Researcher: The target is a DUF3368 domain-containing protein from Pseudomonadota, possibly just one domain of it.

Target sequence: MAQVVIADAGPLLALAKLDSLHLLEKLFGTVLIPEAVQRECMAKSGEDSQRIQQAIDSQQLQVISSDAVTSVVLPRSLGDGEKEAISLAIQYENSLLIVDDQLARRQAAKLGLTFIGLIRLLAIAEQQGLLDSAEQAVETVSLAGYRVSLKILRQIQSK

Starting minibinder: MATREDYREAAERILAAESHREFYLRVDEAVSMYRAEAERAGGLSDEEQELFSELRSIIIIAGNGDPRTYRIARRLAEELLASLQ

Modelled complex:
Amino acid sequence: MAQVVIADAGPLLALAKLDSLHLLEKLFGTVLIPEAVQRECMAKSGEDSQRIQQAIDSQQLQVISSDAVTSVVLPRSLGDGEKEAISLAIQYENSLLIVDDQLARRQAAKLGLTFIGLIRLLAIAEQQGLLDSAEQAVETVSLAGYRVSLKILRQIQSK
Amino acid sequence: MATREDYREAAERILAAESHREFYLRVDEAVSMYRAEAERAGGLSDEEQELFSELRSIIIIAGNGDPRTYRIARRLAEELLASLQ
Repeated sequence: MAQVVIADAGPLLALAKLDSLHLLEKLFGTVLIPEAVQRECMAKSGEDSQRIQQAIDSQQLQVISSDAVTSVVLPRSLGDGEKEAISLAIQYENSLLIVDDQLARRQAAKLGLTFIGLIRLLAIAEQQGLLDSAEQAVETVSLAGYRVSLKILRQIQSK
Repeated sequence: MATREDYREAAERILAAESHREFYLRVDEAVSMYRAEAERAGGLSDEEQELFSELRSIIIIAGNGDPRTYRIARRLAEELLASLQ
């Protein structure tokens, strides 16, 4: 069965800031985003949201309507985008969530879902030659205010 | 039903692999055991469950054990064993 990849808003906004949404296409092909994730990404107009819209228009990202997502019972503290992403992932036999939020990751793990965070994804992209420098990417998004850490990157890459 | 000891032994087997191919085969075996029991995860902590999920993500991305991702995958397996001891 083909692997279904579903992204949360945080990682998408970070990749848009890096002008690196193409990494998702190169690693996974088309990535699904629930409608709630799209709404979160578009909430603040700017270059990041424009890049995400361009990825949608070119079918690198495919928006899944909230109506097509079968809700499951999830903690009230999760954001709508995370709830829809987790609920969508359960609908597939084999899915991969791209998600950084700690509560979302714990819920996904409890449900037996597979996930990856932004920093590890960047490290793998660098190792595969798709990204010149994961360290520079993490620095860029950290300076832009995303909650990422060079310390975590260095732990991932240590011998 | 797999026990916490079974998962610890699986992590030890992963780290004892003598080739990248054997390493990824043992990772796949351990992750498959974990996924078969996801809702009843054998006494694993939340952190250990996250480590197993992340380890599976490496299999998905690396495919047949791309040697370029070995170091990242091995670090995860080391974290998992350290947690299970």

Modeller: All structures and binding changes here are computed predictions, not laboratory measurements.

Researcher: The first candidate is Ala38→Met + Ser53→Asp. Binder Ala38, in a loop, grazes target Lys110 and Gly112. Ser53, on helix 3, hydrogen-bonds to the backbone of target Leu113 and Phe115 and rests against Phe115.

Modeller: The pair is computed to be strongly unfavorable, and no reliable binding arrangement emerges. Aspartate cannot donate a hydrogen bond as serine does, which may matter against target backbone, though Met38 could also be responsible.

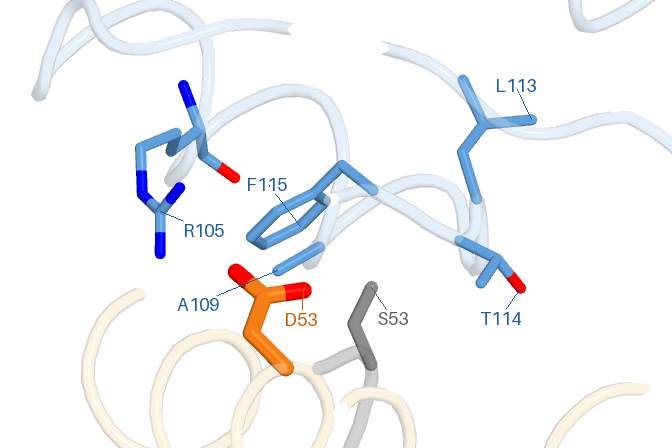
Ser53→Asp laid onto the earlier design's pose near target Leu113, Thr114 and Phe115, with the old side chain gray, the new one orange and target residues blue. These views use one predicted model apiece and draw its polar contacts as dashes; the text goes by what most predictions agree on, which may be fewer bonds.

Researcher: What about Gln49→Arg + Ser57→Gly, both on helix 3? Gln49 brushes target Ala109 and Lys110, while Ser57 sits against target Ile116.

Modeller: The modelled interface improves, making this the running best. Arg49 remains peripheral, and Gly57 lies lightly over target Leu96 and Thr114 through Ile116. Binder Arg35 and Glu39 gain hydrogen bonds to target backbone, although some polar contacts elsewhere disappear. Removing a side chain may let the helix settle differently, but neither mutation is isolated.

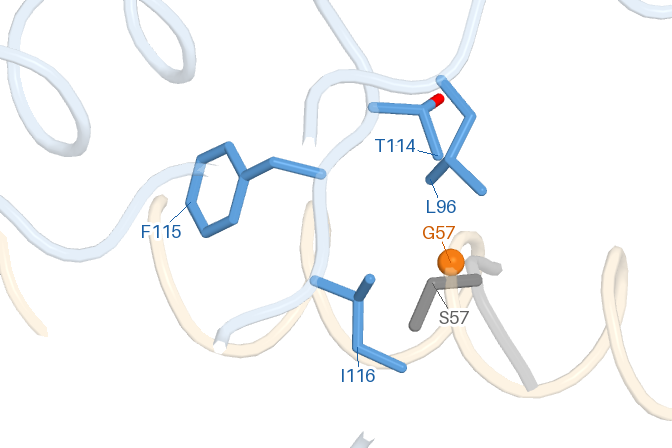
Ser57→Gly beside target Leu96, Thr114, Phe115 and Ile116.

Researcher: Next is Glu54→Arg + Gly57→Asp. Besides that light contact at 57, this involves helix 3's Glu54, which forms salt bridges with target Arg105 and Arg120 and hydrogen-bonds to the Gly117 backbone.

Modeller: It comes out far behind in the prediction. The binder adopts another pose, with Arg54 making no lasting contact and Asp57 pairing with target Lys151. Placing a positive charge between arginines probably disfavors the original site.

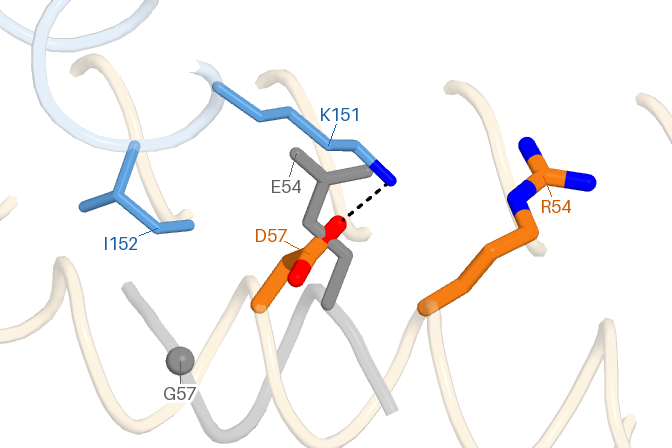
Glu54→Arg + Gly57→Asp, with the old binder laid onto the new pose, near target Lys151 and Ile152.

Researcher: And Ala38→Val + Glu54→Tyr? Ala38 skims the target from Ala109 to Gly112, and Glu54 bridges the target arginines.

Modeller: The predicted effect is sharply negative, with no dependable placement of the binder. Tyrosine is bulky and uncharged, so losing the salt bridges is a plausible cause, though Val38 may contribute.

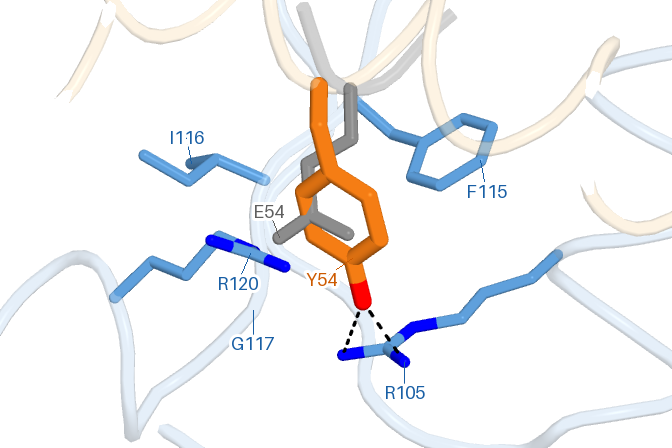
Glu54→Tyr near target Arg105, Phe115 and Arg120.

Researcher: Consider Glu54→Asp + Arg75→Pro. Glu54 also leans on target Phe115 and Ile116, and Arg75, on helix 4, hydrogen-bonds to target Ser158.

Modeller: The modelled interface deteriorates. Asp54 keeps the salt bridges but no longer reaches target Ile116 or Gly117. Pro75 touches target Gln155, loses the hydrogen bond and may strain its helix. Retaining the negative charge could explain why this drop is smaller than with arginine or tyrosine at 54.

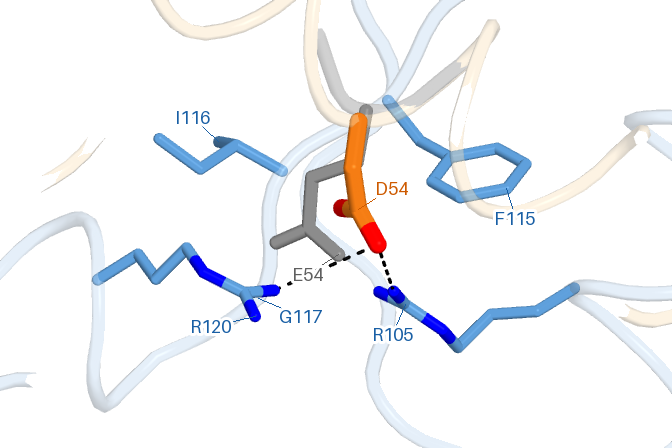
Glu54→Asp near target Arg105, Ile116, Gly117 and Arg120.

Researcher: How does Ile60→Gln + Leu76→Tyr fare? Ile60, on helix 3, contacts target Gln3, and Leu76, on helix 4, lies against target Arg120.

Modeller: It is predicted to be very damaging. Yet both contacts survive, and Gln60 adds a hydrogen bond to target Asn94. The contacts do not explain the loss.

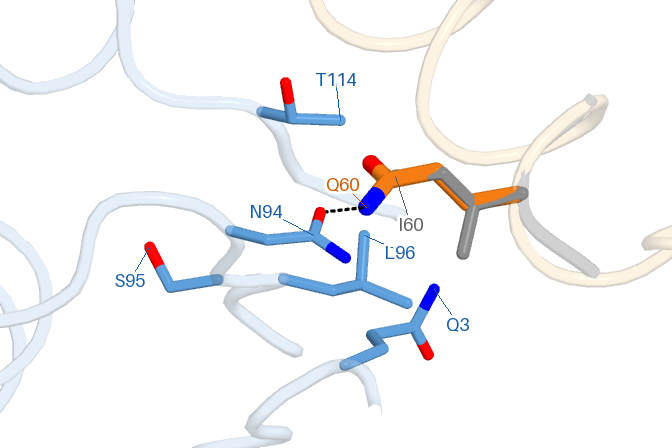
Ile60→Gln near target Gln3, Asn94 and Leu96.

Researcher: Take Arg75→Met + Leu76→Phe, replacing the residues that meet target Ser158 and Arg120, respectively.

Modeller: This falls well behind in the prediction. Met75 trades the hydrogen bond for contact with target Ile156, Phe76 stays against Arg120, and binder Ile58 loses target Ile124. Both candidates with a ring at 76 suffer badly, suggesting that it fits less well than leucine, although each carries another mutation.

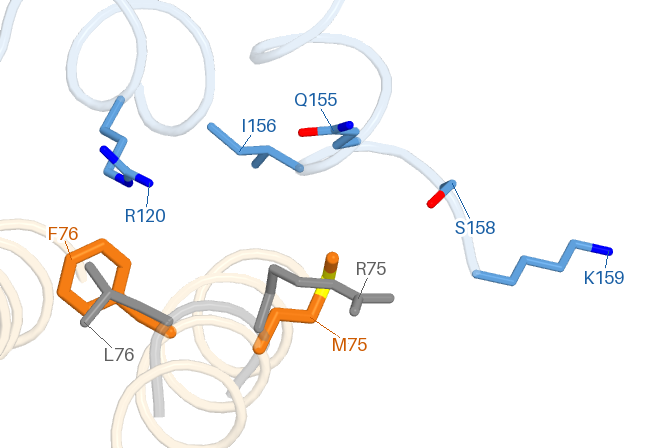
Arg75→Met + Leu76→Phe near target Arg120, Ile156 and Ser158.

Researcher: What happens with Glu39→Tyr + Gly57→Trp? Glu39, in a loop, shares a backbone hydrogen bond with target Lys110, and Gly57 only skims the target around Phe115.

Modeller: The result is computed to be highly unfavorable. Tyr39 has no persistent contact, while Trp57 packs extensively, reaching target Phe28, Leu96 and Ile98. Binder Tyr34 and Arg35 lose their hydrogen bonds to target backbone. The large ring may shift the binder, at a cost its added contacts cannot repay.

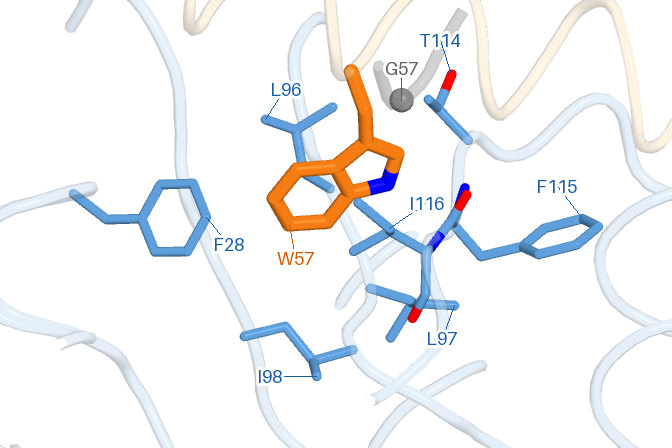
Gly57→Trp among target Phe28, Leu96, Ile98 and Phe115.

Researcher: Now Glu39→Arg + Thr69→Ile. Glu39 has that backbone bond to target Lys110, and Thr69, in the loop before helix 4, touches target Ile124.

Modeller: This is predicted to be advantageous and becomes the running best. Arg39 merely brushes target Lys110 and Leu111, while Ile69 stays against Ile124. Binder Asp66 gains a hydrogen bond to target Gln128. Isoleucine plausibly suits a hydrophobic neighbor better than threonine does, but the credit belongs to the pair.

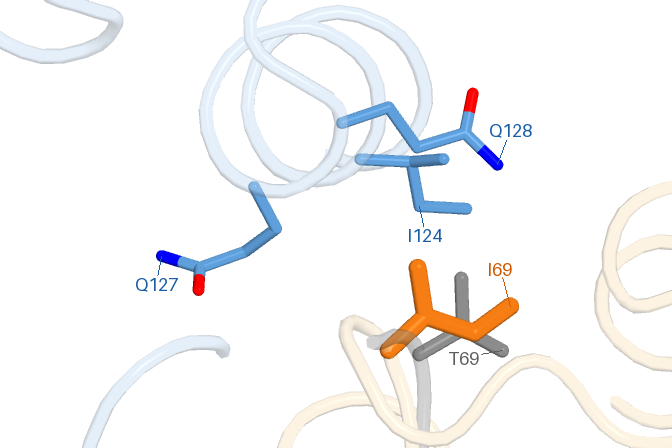
Thr69→Ile near target Ile124, Gln127 and Gln128.

Researcher: What of Glu54→Gln + Gly57→Ile? Glu54 still pairs with target Arg105 and Arg120, and Gly57 grazes target Leu96, Thr114 and Phe115.

Modeller: The modelled interface deteriorates severely. Gln54 hydrogen-bonds to target Arg120 but cannot form salt bridges. Ile57 presses against the surface glycine only grazed, and binder Asp46 loses target Arg106. Missing charge and added bulk are both plausible causes.

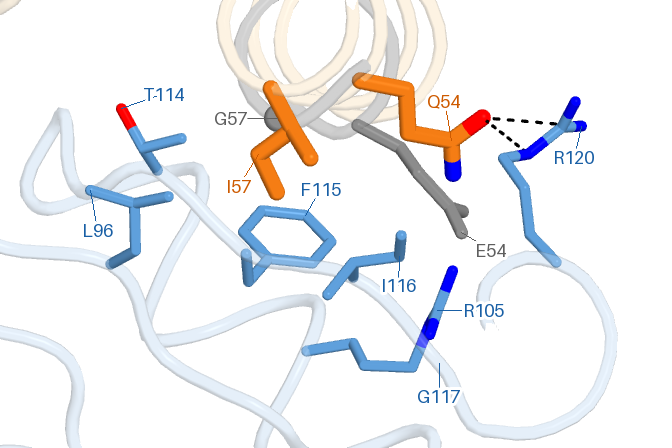
Glu54→Gln + Gly57→Ile near target Leu96, Arg105, Phe115 and Arg120.

Researcher: Then Asp46→Glu + Ile72→Tyr. Asp46, on helix 3, forms a salt bridge with target Arg106. Ile72, on helix 4, nestles among target Arg120, Ala123, Ile124 and Ile156.

Modeller: The predicted effect is strongly negative. Glu46 touches target Arg106 without the salt bridge. Tyr72 hydrogen-bonds to target Gln127 but loses Arg120 and Ile124. Both replacements may be too long for their sites.

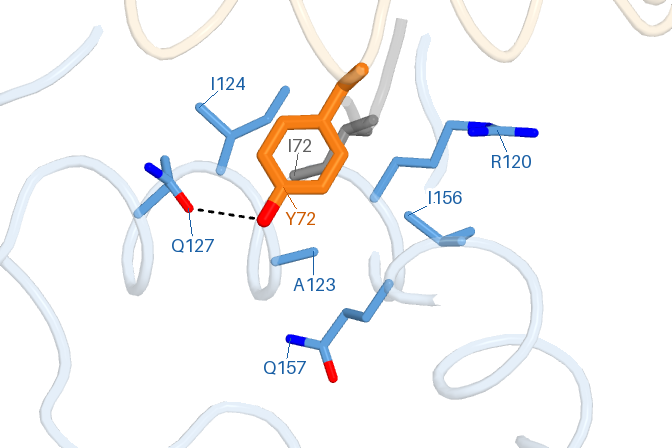
Ile72→Tyr near target Arg120, Ala123, Ile124, Gln127 and Ile156.

Researcher: And Arg71→Glu + Ile72→Leu? Arg71, on helix 4, lies against target Lys159 despite their like charges, and Ile72 occupies that largely hydrophobic patch.

Modeller: It comes out behind in the prediction. Glu71 makes no stable contact, so the possible charge pairing never forms. Leu72 keeps much of the patch and adds target Gln127 and Gln157 but, like tyrosine, loses Arg120. Isoleucine's shape may therefore matter.

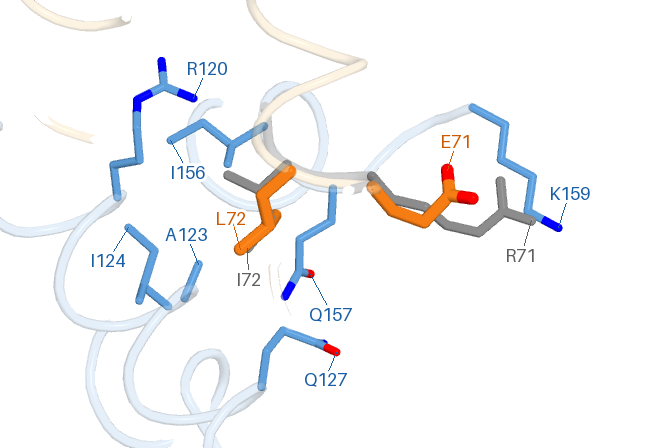
Ile72→Leu + Arg71→Glu near target Arg120, Ile124, Ile156 and Lys159.

Researcher: How about Asp46→Gln + Arg75→Ile? Asp46 pairs with target Arg106, while Arg75 hydrogen-bonds to target Ser158 and the Gln155 backbone.

Modeller: That is computed to be unfavorable. Gln46 swaps the salt bridge for a hydrogen bond to the backbone of target Arg106. Ile75 rests on target Gln155 and Ile156, but its side chain cannot hydrogen-bond. Either loss could account for the decline.

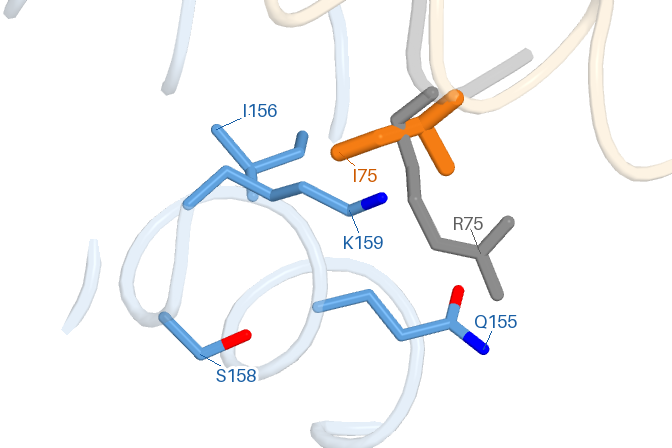
Arg75→Ile near target Gln155, Ile156 and Ser158.

Researcher: Next comes Glu50→Met + Leu81→Ala. Glu50, on helix 3, lies against target Arg105, Arg106 and Phe115, with a salt bridge to Arg106. Leu81, on helix 4, has no regular target contact.

Modeller: The predicted effect is positive, and this is the new running best. Met50 keeps the same neighbors without the salt bridge, and Ala81 stays off the interface. Methionine may fit well against the phenyl ring and the arginines' hydrocarbon stems, though an indirect effect of Ala81 remains possible.

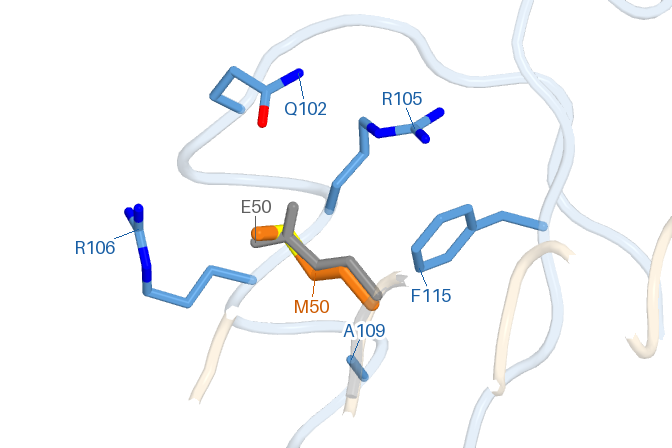
Glu50→Met near target Arg105, Arg106 and Phe115.

Researcher: What about Met50→Asn + Gly57→Phe? Met50 covers target Arg105, Arg106 and Phe115, and Gly57 still makes only glancing contact nearby.

Modeller: This is predicted to be heavily damaging. The shorter Asn50 retains only target Phe115. Phe57 reaches target Phe28, Leu96 and Ile98, while binder Glu54 loses Phe115. As with tryptophan, bulk at 57 may disturb the helix's seating, but poorer packing at 50 could also be responsible.

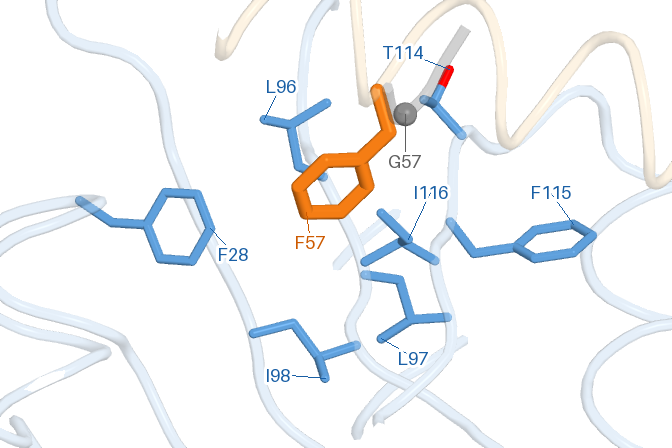
Gly57→Phe among target Phe28, Leu96, Ile98 and Phe115.

Researcher: Consider Glu9→Arg + Ala36→Arg, on helices 1 and 2. Neither original residue consistently touches the target.

Modeller: The pair is predicted to be tolerated, with essentially no change, and the running best stands. Neither arginine engages the target, which probably explains why the added positive charge matters so little.

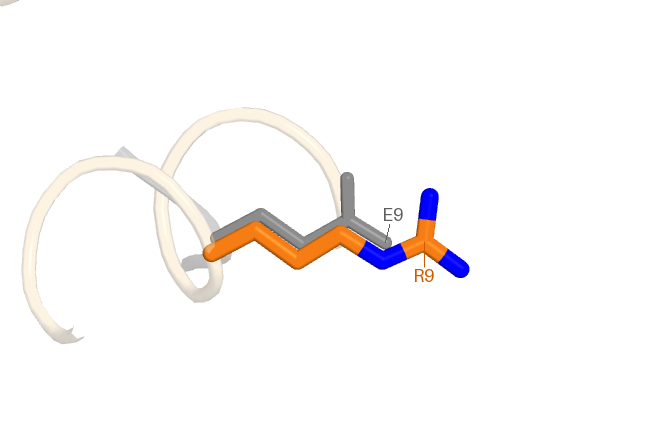
Glu9→Arg, with no target residue close enough to be drawn.

Researcher: And Ile14→Thr + Arg40→Glu, on helix 1 and in a loop? These also lack any lasting target contact.

Modeller: It comes out about level in the prediction and is not carried forward. Both new residues remain off the interface, so they presumably leave it undisturbed.

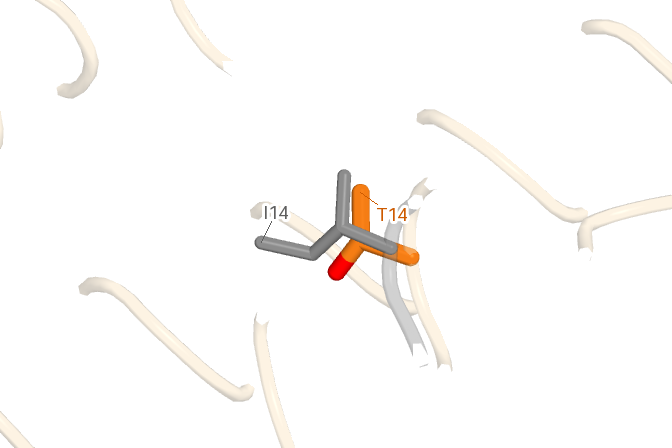
Ile14→Thr, with no target residue close enough to be drawn.

Researcher: What happens with Ser53→Asp + Arg68→Asp? Ser53 hydrogen-bonds to the backbone of target Leu113 and Phe115. Arg68, in a loop, rests on target Gln127 and Gln128 and bonds to the latter's backbone.

Modeller: The modelled interface deteriorates drastically, leaving no trustworthy pose. Both candidates containing Asp53 end this way, suggesting that a carboxylate is unwelcome against this backbone, though it never appears alone.

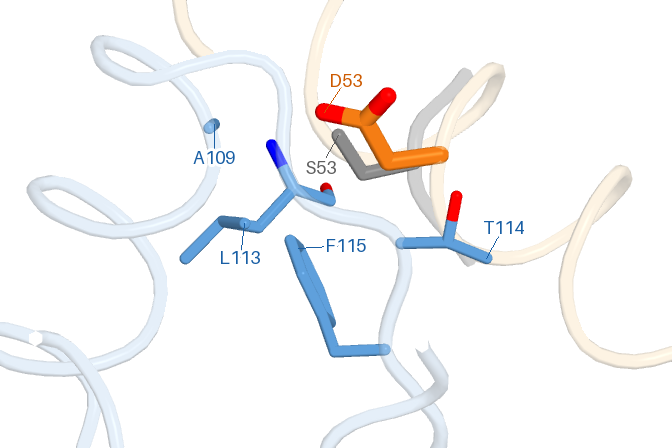
Ser53→Asp near target Leu113, Thr114 and Phe115.

Researcher: Which design is best overall?

Modeller: The one combining Glu39→Arg + Gln49→Arg + Glu50→Met + Ser57→Gly + Thr69→Ile + Leu81→Ala. It comes out far ahead of the start in the prediction, with a confidently modelled interface.

Its sequence: MATREDYREAAERILAAESHREFYLRVDEAVSMYRAEARRAGGLSDEERMLFSELRGIIIIAGNGDPRIYRIARRLAEELAASLQ

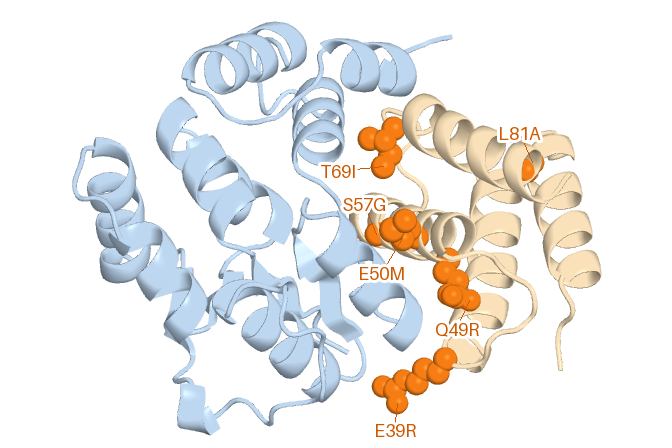
The whole final complex, with the target pale blue, the binder pale orange and side chains that differ from the start as orange spheres.

Researcher: So what does this target want from a binder?

Modeller: Since the mutations come in pairs, preferences at single positions are inferences. The predictions favor a helix 3 lying close along target Leu113 to Gly117, with a small hydrogen-bonding serine at 53 and glycine at 57. They favor Glu54 between target Arg105 and Arg120, Asp46 beside target Arg106, and a flexible nonpolar methionine at 50 against target Phe115.

Binder Ile61, Ile69 and Ile72 supply aliphatic packing around target Ile124, while Ile60 meets target Leu96 and Leu76 meets target Arg120. Binder Tyr34, Arg35, Arg56, Asp66, Arg68 and Arg75 add hydrogen bonds around the edges.

The predictions argue against aspartate at 53, losing charge or reach at 54, bulk or negative charge at 57, aromatic rings at 72 or 76, and giving up the salt bridge at 46 or the hydrogen bonds at 75. They favor a close fit with well-placed charges over simply adding contacts.